The target was an ArnR1-like winged helix-turn-helix domain-containing protein from Nitrososphaerota.

Target sequence: MRNRQKDEIMRDILYSAQGGAGITKIMFHAYLTHGQAKEYTQLLIKSGLLEQDLETGSLRQFRTTPKGIEYLGAVERMSDMLAIETRRAAKPDDASPLSLL

Starting minibinder, 64 residues: SIDGLPKRDRRFILYREFYAQLRARYGDRVTEDKLNEGLDRFEAVFDATGSVAAARRFIAEFFR

Co-folded model of the target and the binder:
């Protein structure tokens, strides 16, 4: 079983929700069960990094707040200061092209 | 067949099947309550059984 640190999971959620994401998009992009997705989104909302929109239609959208975007930038700058090889450990650069692999 | 995959991978394939049927059945009419109910019940069935067949049976019956 692959263990991701909680901060990596939160970054994946915030990244995927920049422009709006429903719960299933979050689950698929961050590789979470439904229970995990509910837990993490509520934690991020409590922290002010994520918000729920009540949009017309039927499904609720989660959207990264300006504070959440600042959080992502801060984490990236800290990773750059440490000279870490990968800025996003849970999302390799070839994640999109891997659909063919 | 997906039975040889790790449980996590089987779960996500089945989530995609569930979501595809939800969208096909309800389109724009799917509600947050219906989505969450279905996902919660699917997760309970799959966690209890680990069975692809049981999960697919649940999906078919949930949308009947």
């Amino acid at each position: 079983m692959r263990n991701r640190q909680k901060d990596e999971i939160m970054r994946d959620i915030l990244y995927s929700a920049q422009g709006g994401a429903g719960i299933t998009k979050i689950m698929f992009h961050a590789y979470l069960t439904h229970g995990q997705a509910k837990e993490y989104t509520q934690l991020l909302i409590k922290s002010g990094l994520l918000e729920q929109d009540l949009e017309t239609g039927s499904l609720r959208q989660f959207r990264t707040t300006p504070k959440g975007i600042e959080y992502l930038g801060a984490v990236e700058r800290m990773s750059d200061m440490l000279a870490i090889e990968t800025r996003r450990a849970a999302k390799p650069d070839d994640a999109s092209p891997l659909s063919l692999l | 067949s997906i039975d040889g995959l790790p449980k996590r991978d089987r779960r996500f394939i089945l989530y995609r099947e569930f979501y595809a049927q939800l969208r096909a059945r309800y389109g724009d009419r799917v509600t947050e309550d219906k989505l969450n109910e279905g996902l919660d019940r699917f997760e309970a069935v799959f966690d209890a059984t680990g069975s692809v067949a049981a999960a697919r049976r649940f999906i078919a019956e949930f949308f009947r």

Every structure and binding outcome described here was computed, and none was measured in an experiment.

Trial 1 made the replacement L39Q in the binder's second helix, where Leu39 rested against the target's His34. Per the predictions, L39Q appeared to compromise binding severely, and the starting sequence remained the working design. The variant could not be placed reliably on the target, so its contacts were unknown. Glutamine puts a polar amide where leucine offers only hydrocarbon, which may have been a poor match for a site packed against the histidine ring.

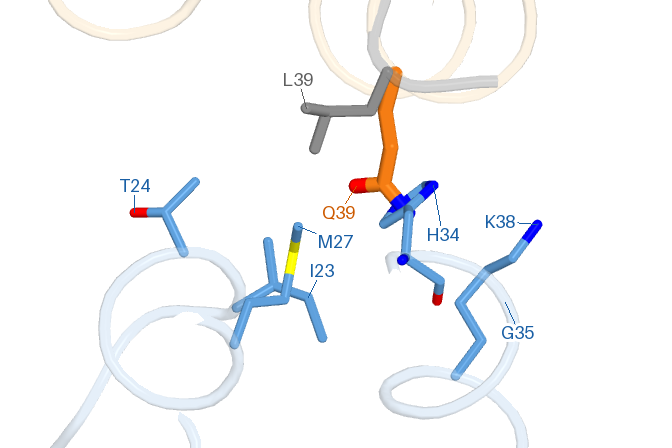
L39Q is laid onto the earlier design's pose near target Met27, His34 and Lys38, with the old side chain gray, the new one orange and target residues blue. Each close-up shows one of several predicted models, with close polar atoms joined by dashes; the discussion ignores those that don't recur across predictions.

Trial 2 combined V30S/L35Y. The binder's Val30, in a loop, and Leu35, in the second helix, both lay against the target's Leu59. The working design was predicted to remain the better binder, and the pair was dropped. No dependable model of the complex emerged. A small polar serine and a bulky tyrosine could each have disturbed the nonpolar packing around Leu59, but their effects could not be separated.

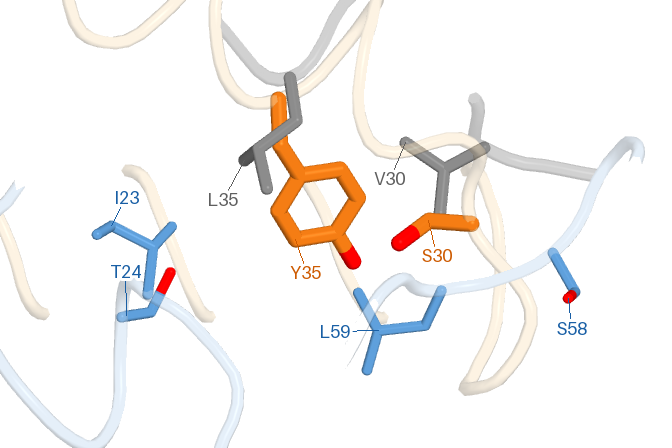
V30S/L35Y is shown with target Ile23, Thr24, Ser58 and Leu59.

Trial 3 tested D28T at a binder loop position where Asp28 had no consistent contact with the target. The D28T variant showed essentially unchanged predicted binding and was not carried forward. Thr28 likewise made no lasting contact, which suggested that the negative charge at this position mattered little to the interface.

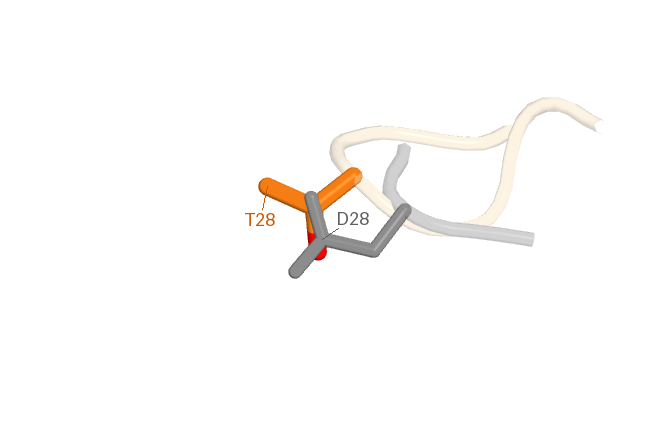
D28T is shown with no target residue near enough to be drawn.

Trial 4 paired F12L/L35F. In the binder's first helix, Phe12 sat against the target's Phe28, Tyr31 and Leu32, while binder Leu35 touched target Leu59. For this variant, modelled binding deteriorated sharply, and neither replacement was kept. Its position on the target was too uncertain to interpret. Both side chains remained hydrophobic, so a mismatch of shape at one or both sites seemed the likeliest cause.

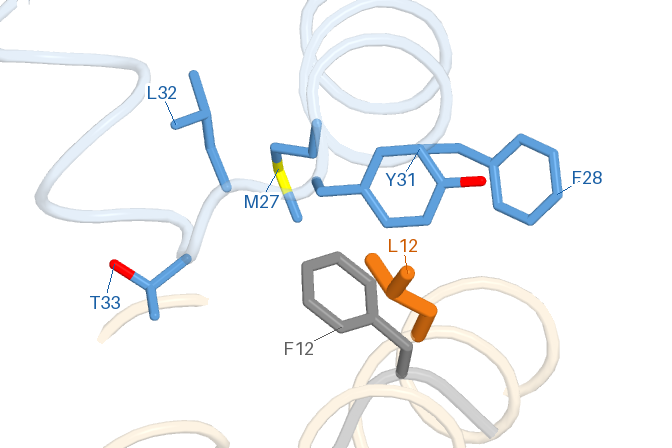
F12L is shown with target Met27, Phe28, Tyr31, Leu32 and Thr33.

Trial 5 introduced N36T in the second helix, where the binder's Asn36 both touched the target's His34 and formed a hydrogen bond with it. In the calculations, N36T appeared to be about neutral, and the working design kept its asparagine. Thr36 stayed against His34 without the hydrogen bond. That bond therefore looked dispensable, perhaps because the binder's Asp40 also offered the histidine a polar partner.

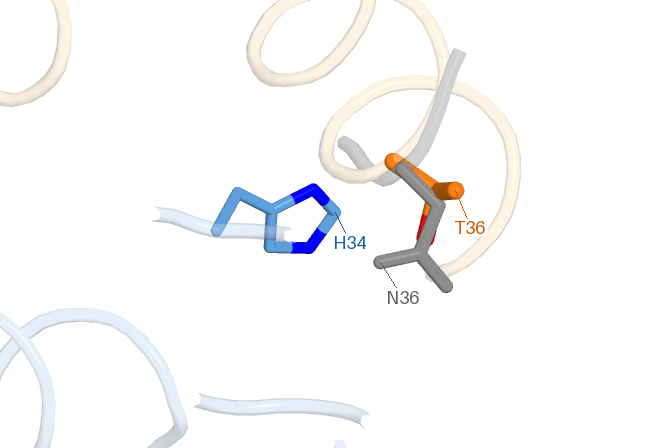
N36T is shown beside target His34.

Trial 6 applied D9Y/R16T to the binder's first helix. Asp9 had no persistent target contact at this stage, and Arg16 leaned on the target's Phe28. With these replacements, the variant was expected to bind less well than the working design, and it was set aside. It gave no trustworthy bound structure. Threonine may have been too short to cover Phe28 as arginine had, although the new tyrosine could also have been responsible.

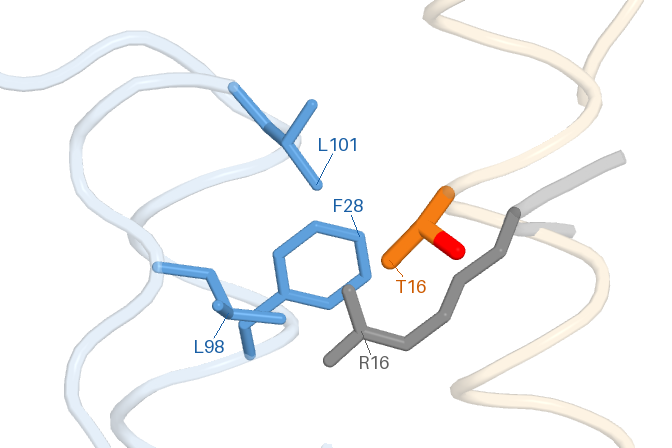
R16T is shown with target Phe28, Leu98 and Leu101.

Trial 7 placed E43Y in the second helix. The binder's Glu43 touched the target's His34 and formed hydrogen bonds to the backbone of His34 and Gly35. The E43Y variant showed greatly reduced predicted binding and was discarded. Its contacts could not be read with any certainty. A carboxylate is well suited to the exposed backbone amides at the start of a helix, as here on the target, and a large aromatic side chain probably could not take over that role.

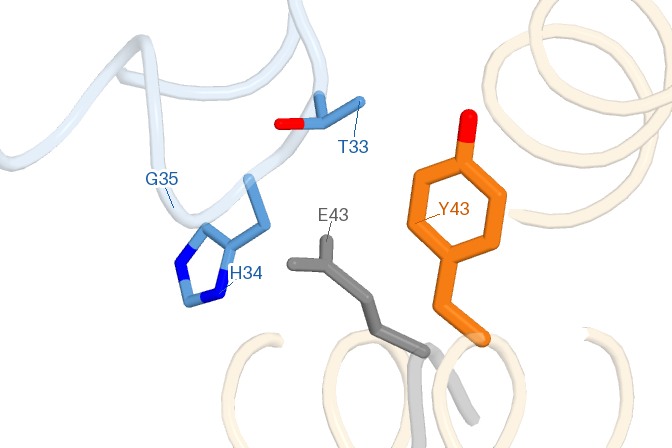
E43Y is laid onto the earlier design's pose beside target Thr33, His34 and Gly35.

Trial 8 tried E43S on the same binder glutamate, the partner of the target backbone at His34 and Gly35. For the E43S variant, computed binding deteriorated, so Glu43 stayed. Again there was no reliable placement. Serine can form hydrogen bonds, but it lacks glutamate's reach and charge. Taken with the tyrosine result, this suggested that a hydroxyl was an inadequate substitute, whether on a small side chain or a large one.

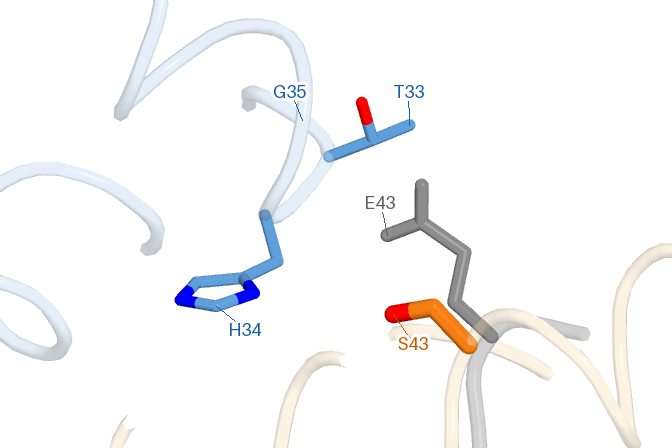
E43S is shown with target Thr33, His34 and Gly35.

Trial 9 made N36L/L39Y, changing binder residues about a helical turn apart that both met the target's His34, Asn36 with a hydrogen bond as well. Per the modelling, the pair appeared to compromise binding, and it was not retained. The bound arrangement was left unresolved. Since N36T had given up the hydrogen bond at little cost, crowding by Tyr39 was a plausible explanation, but an effect of Leu36 could not be excluded.

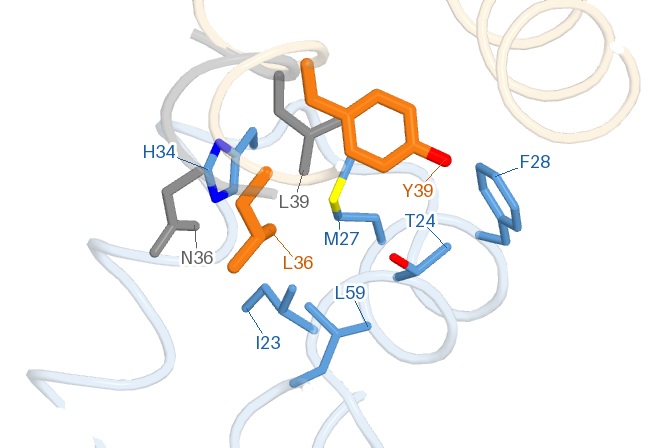
N36L/L39Y is shown with target Thr24, Met27, Phe28, His34 and Leu59.

Trial 10 tested R11T in the first helix, where the binder's Arg11 lay against the target's Thr33. The working design came out as the better predicted binder and kept Arg11. The variant had no well-defined position on the target. Threonine is much shorter than arginine and less favorable in a helix, so it may have lost the reach to Thr33 or unsettled the local backbone.

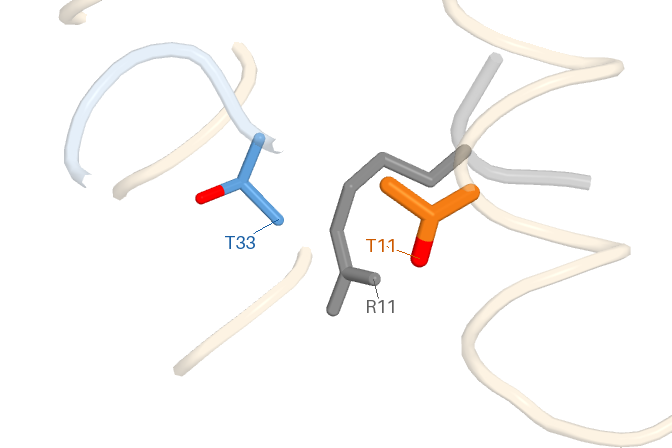
R11T is shown beside target Thr33.

Trial 11 made F12M, replacing the binder ring that contacted the target's Phe28, Tyr31 and Leu32. The F12M variant showed greatly improved predicted binding and became the working design. Met12 nestled against Phe28 and Tyr31 but no longer touched Leu32, and the binder's Glu43 lost its packing against target His34. Those losses did not explain the gain. A flexible, unbranched methionine may have fitted the aromatic patch more easily than a rigid ring. Branched leucine had been tried here only alongside L35F, so it offered no clean comparison.

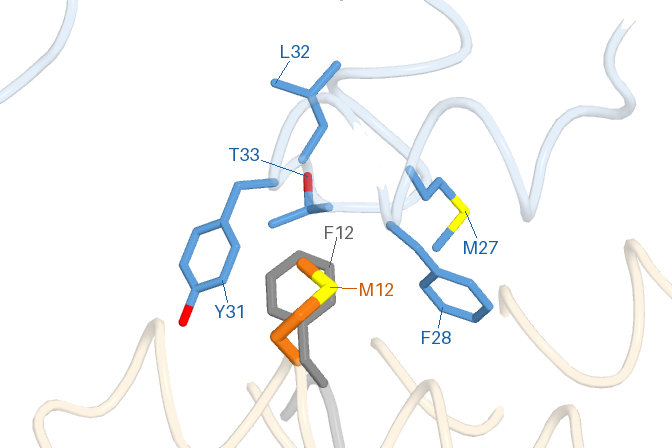
F12M is shown with target Met27, Phe28, Tyr31, Leu32 and Thr33.

Trial 12 introduced D9L in the first helix. In the working design, the binder's Asp9 now formed a hydrogen bond with the target's Tyr31. For the D9L variant, predicted binding deteriorated steeply, and Asp9 was retained. Leu9 touched Tyr31 but could not form that bond. Elsewhere, binder Tyr19 lost contact with target Phe28, while binder Glu43 regained its packing on target His34. The result suggested that Tyr31 needed a polar partner at this position, and that nonpolar contact was a poor exchange.

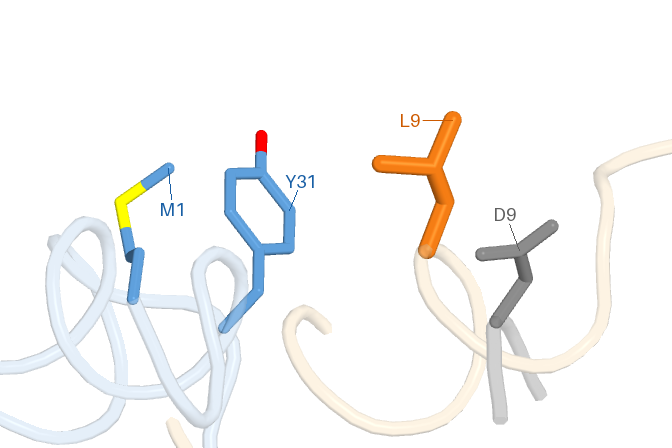
D9L is shown with target Met1 and Tyr31.

Trial 13 placed V30L in the binder's loop, where Val30 touched the target's Leu59 and made a backbone hydrogen bond to its Ser58. Per the predictions, V30L appeared to boost binding substantially, and it joined F12M in the working design. Leu30 still rested on Leu59, although the bond to Ser58 was absent from this model. No new partner accounted for the improvement, but the longer hydrophobic side chain may have filled the space beside Leu59 more snugly.

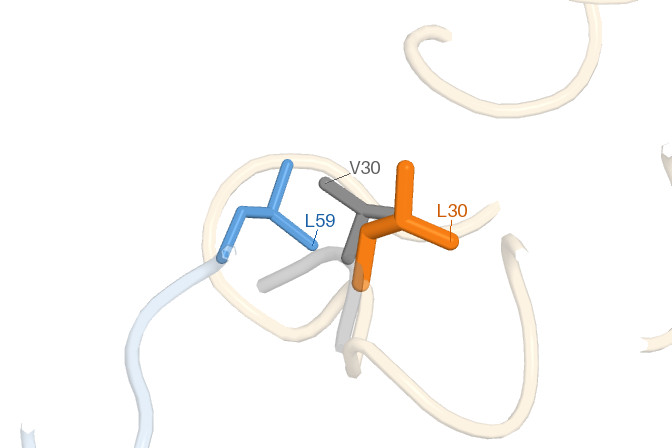
V30L is shown beside target Leu59.

Trial 14 combined Y15S/E32D. Tyr15, in the binder's first helix, contacted the target's Met27, Thr33 and His34 and formed a hydrogen bond to the His34 backbone. Glu32, in its second helix, lay against target Arg60 and bonded to that residue's backbone. With both replacements made, the working design was outperformed in predicted binding, and the pair was carried forward.

Ser15 only grazed target Met27 and Phe28. Asp32 preserved the Arg60 contacts and added a salt bridge to it, along with a hydrogen bond between its own backbone and that of target Ser58. Binder Leu39 also reached target Met27, and binder Glu43 reached target Thr33. The shorter acid may have drawn the target loop closer, or removing the tyrosine may have let its neighbors settle in. Neither replacement was tested alone.

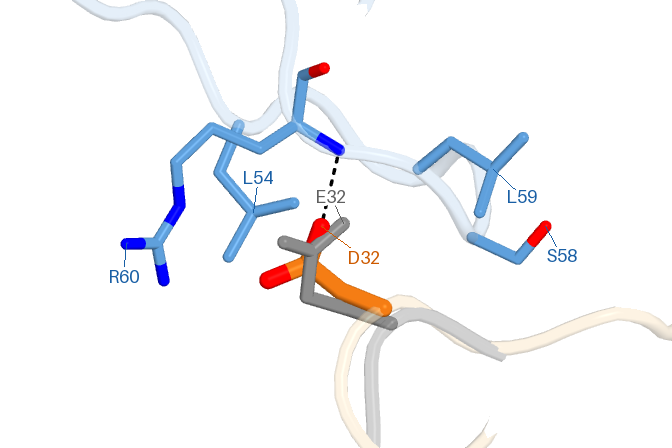
E32D is shown with target Leu54, Ser58, Leu59 and Arg60.

Trial 15 paired R8Y/T31N. Arg8, in the binder's first helix, touched target Tyr31 and sat near the similarly charged target Arg2, while Thr31 in the binder's loop only brushed target Ser58 and Leu59. The variant showed reduced binding in the model and was not adopted. Tyr8 lay against target Tyr31 and Thr33, with hydrogen bonds to the Tyr31 backbone and to target Gln36, and Asn31 met Ser58. Binder Met12 and Asp32 gained contact with target Leu32 and Leu59, respectively. These added contacts, and the removal of a likely repulsion, left the decline unexplained.

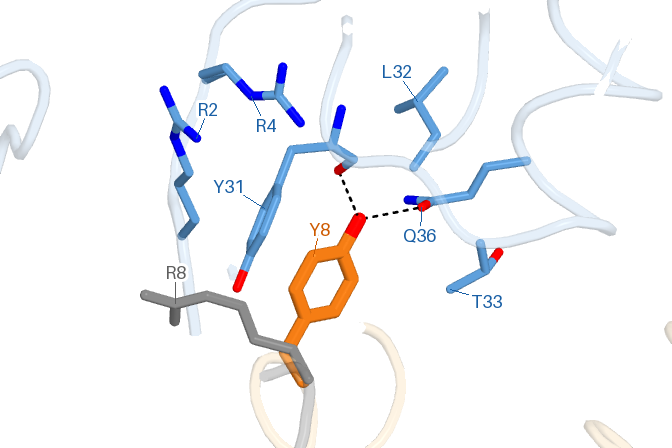
R8Y is shown with target Arg2, Tyr31, Thr33 and Gln36.

Trial 16 tested S15Q/L30K. The binder's Ser15 was in marginal contact with target Met27 and Phe28, and its Leu30 sat against target Leu59, with the backbone bond to target Ser58 present again. For this variant, expected binding fell heavily, and the working design stood. No credible bound arrangement was obtained. Lysine brought a charge to a site that had suited valine and leucine, and glutamine added polar bulk near a hydrophobic patch. Either could have contributed.

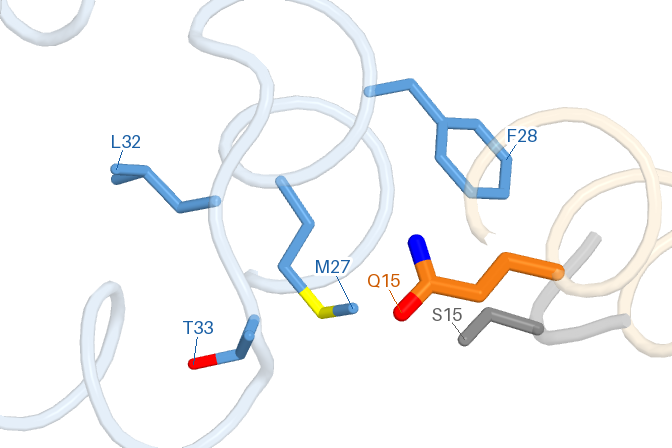
S15Q is shown with target Met27, Phe28, Leu32 and Thr33.

Trial 17 applied D32Q/E43H to the binder's second helix. Asp32 engaged the target's Ser58 and Arg60, while Glu43 touched target Thr33 and His34 and bonded to the backbone of His34 and Gly35. In the calculations, the pair appeared to compromise binding badly, so both acids stayed. Gln32 kept its packing and backbone bond at Arg60 but lost the salt bridge and the Ser58 bond. His43 kept the Thr33 and His34 contacts but lost the bond to Gly35. Losing a carboxylate probably mattered at one or both sites.

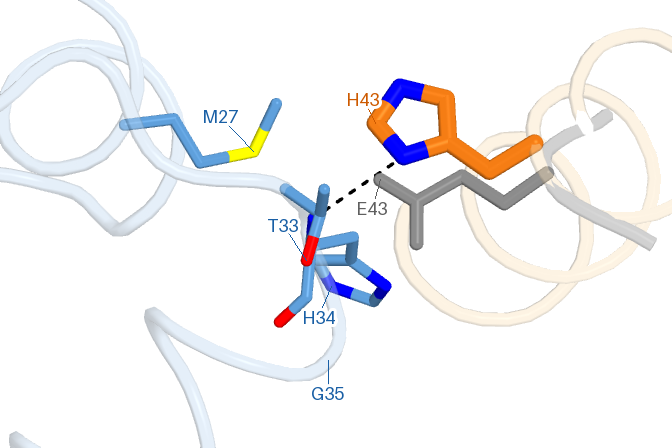
E43H is shown with target Met27, Thr33, His34 and Gly35.

Trial 18 made M12K, where the binder's Met12 lay against the target's Phe28 and Tyr31. The working design was predicted to be by far the better binder, and methionine was kept. Lys12 touched the same aromatic residues, and binder Ser15 settled against Phe28, so the contacts alone did not account for the loss. A likely cost was the partial burial of a charged amine in a nonpolar site, despite lysine's similar flexibility.

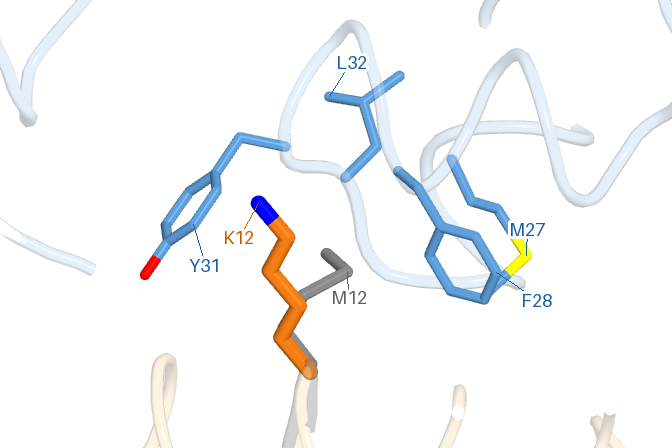
M12K is shown with target Met27, Phe28, Tyr31 and Leu32.

Trial 19 combined R8D/D9M in the first helix. The binder's Arg8 rested on target Tyr31 close to target Arg2, and its Asp9 formed a hydrogen bond with the same tyrosine. The variant showed reduced predicted binding and was dropped. Asp8 and Met9 each made only glancing contact with Tyr31. Any benefit from reversing the charge near Arg2 was apparently outweighed by the lost packing, the lost hydrogen bond or both.

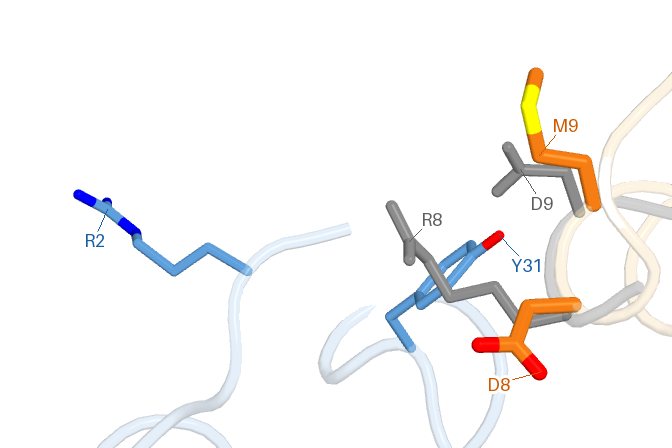
R8D/D9M is shown with target Arg2 and Tyr31.

The best design overall was the one from trial 14, carrying F12M/Y15S/V30L/E32D. It was predicted to bind far better than the start, and its interface was modelled with confidence.

Final sequence: SIDGLPKRDRRMILSREFYAQLRARYGDRLTDDKLNEGLDRFEAVFDATGSVAAARRFIAEFFR

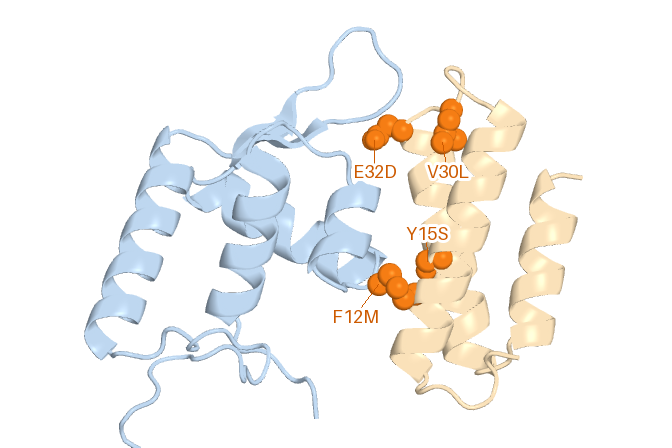
The whole final complex is shown with the target pale blue, the binder pale orange and the side chains that differ from the start as orange spheres.

Around the target's Phe28 and Tyr31, the predictions favored a flexible, uncharged side chain at binder position 12, with methionine well ahead of phenylalanine and lysine, and a hydrogen-bonding aspartate at position 9. They also favored keeping the long Arg11 against target Thr33. The binder's Arg8, Arg16 and Tyr19 completed this face, although the arginines at 8 and 16 were changed only in pairs and Tyr19 was never varied.

Around the target's His34, the predictions favored glutamate at binder position 43 to meet the backbone, and a nonpolar leucine at 39. Position 36 tolerated threonine, while binder Asp40, which bonded to His34 and formed a salt bridge with target Lys38, went untested. Along the target loop from Ser58 to Arg60, they favored leucine at binder position 30 and a short acid at 32, the latter supported only together with a small serine at 15. Binder Leu35 also packed here, and both pairs that made it aromatic fared worse.

The changes to avoid, on these predictions, were a positive charge at position 12, a polar amide at 39, a short side chain at 11, and loss of the carboxylate at 9 or 43. Additional contacts, or removal of the positive charge near target Arg2, did not ensure better predicted binding.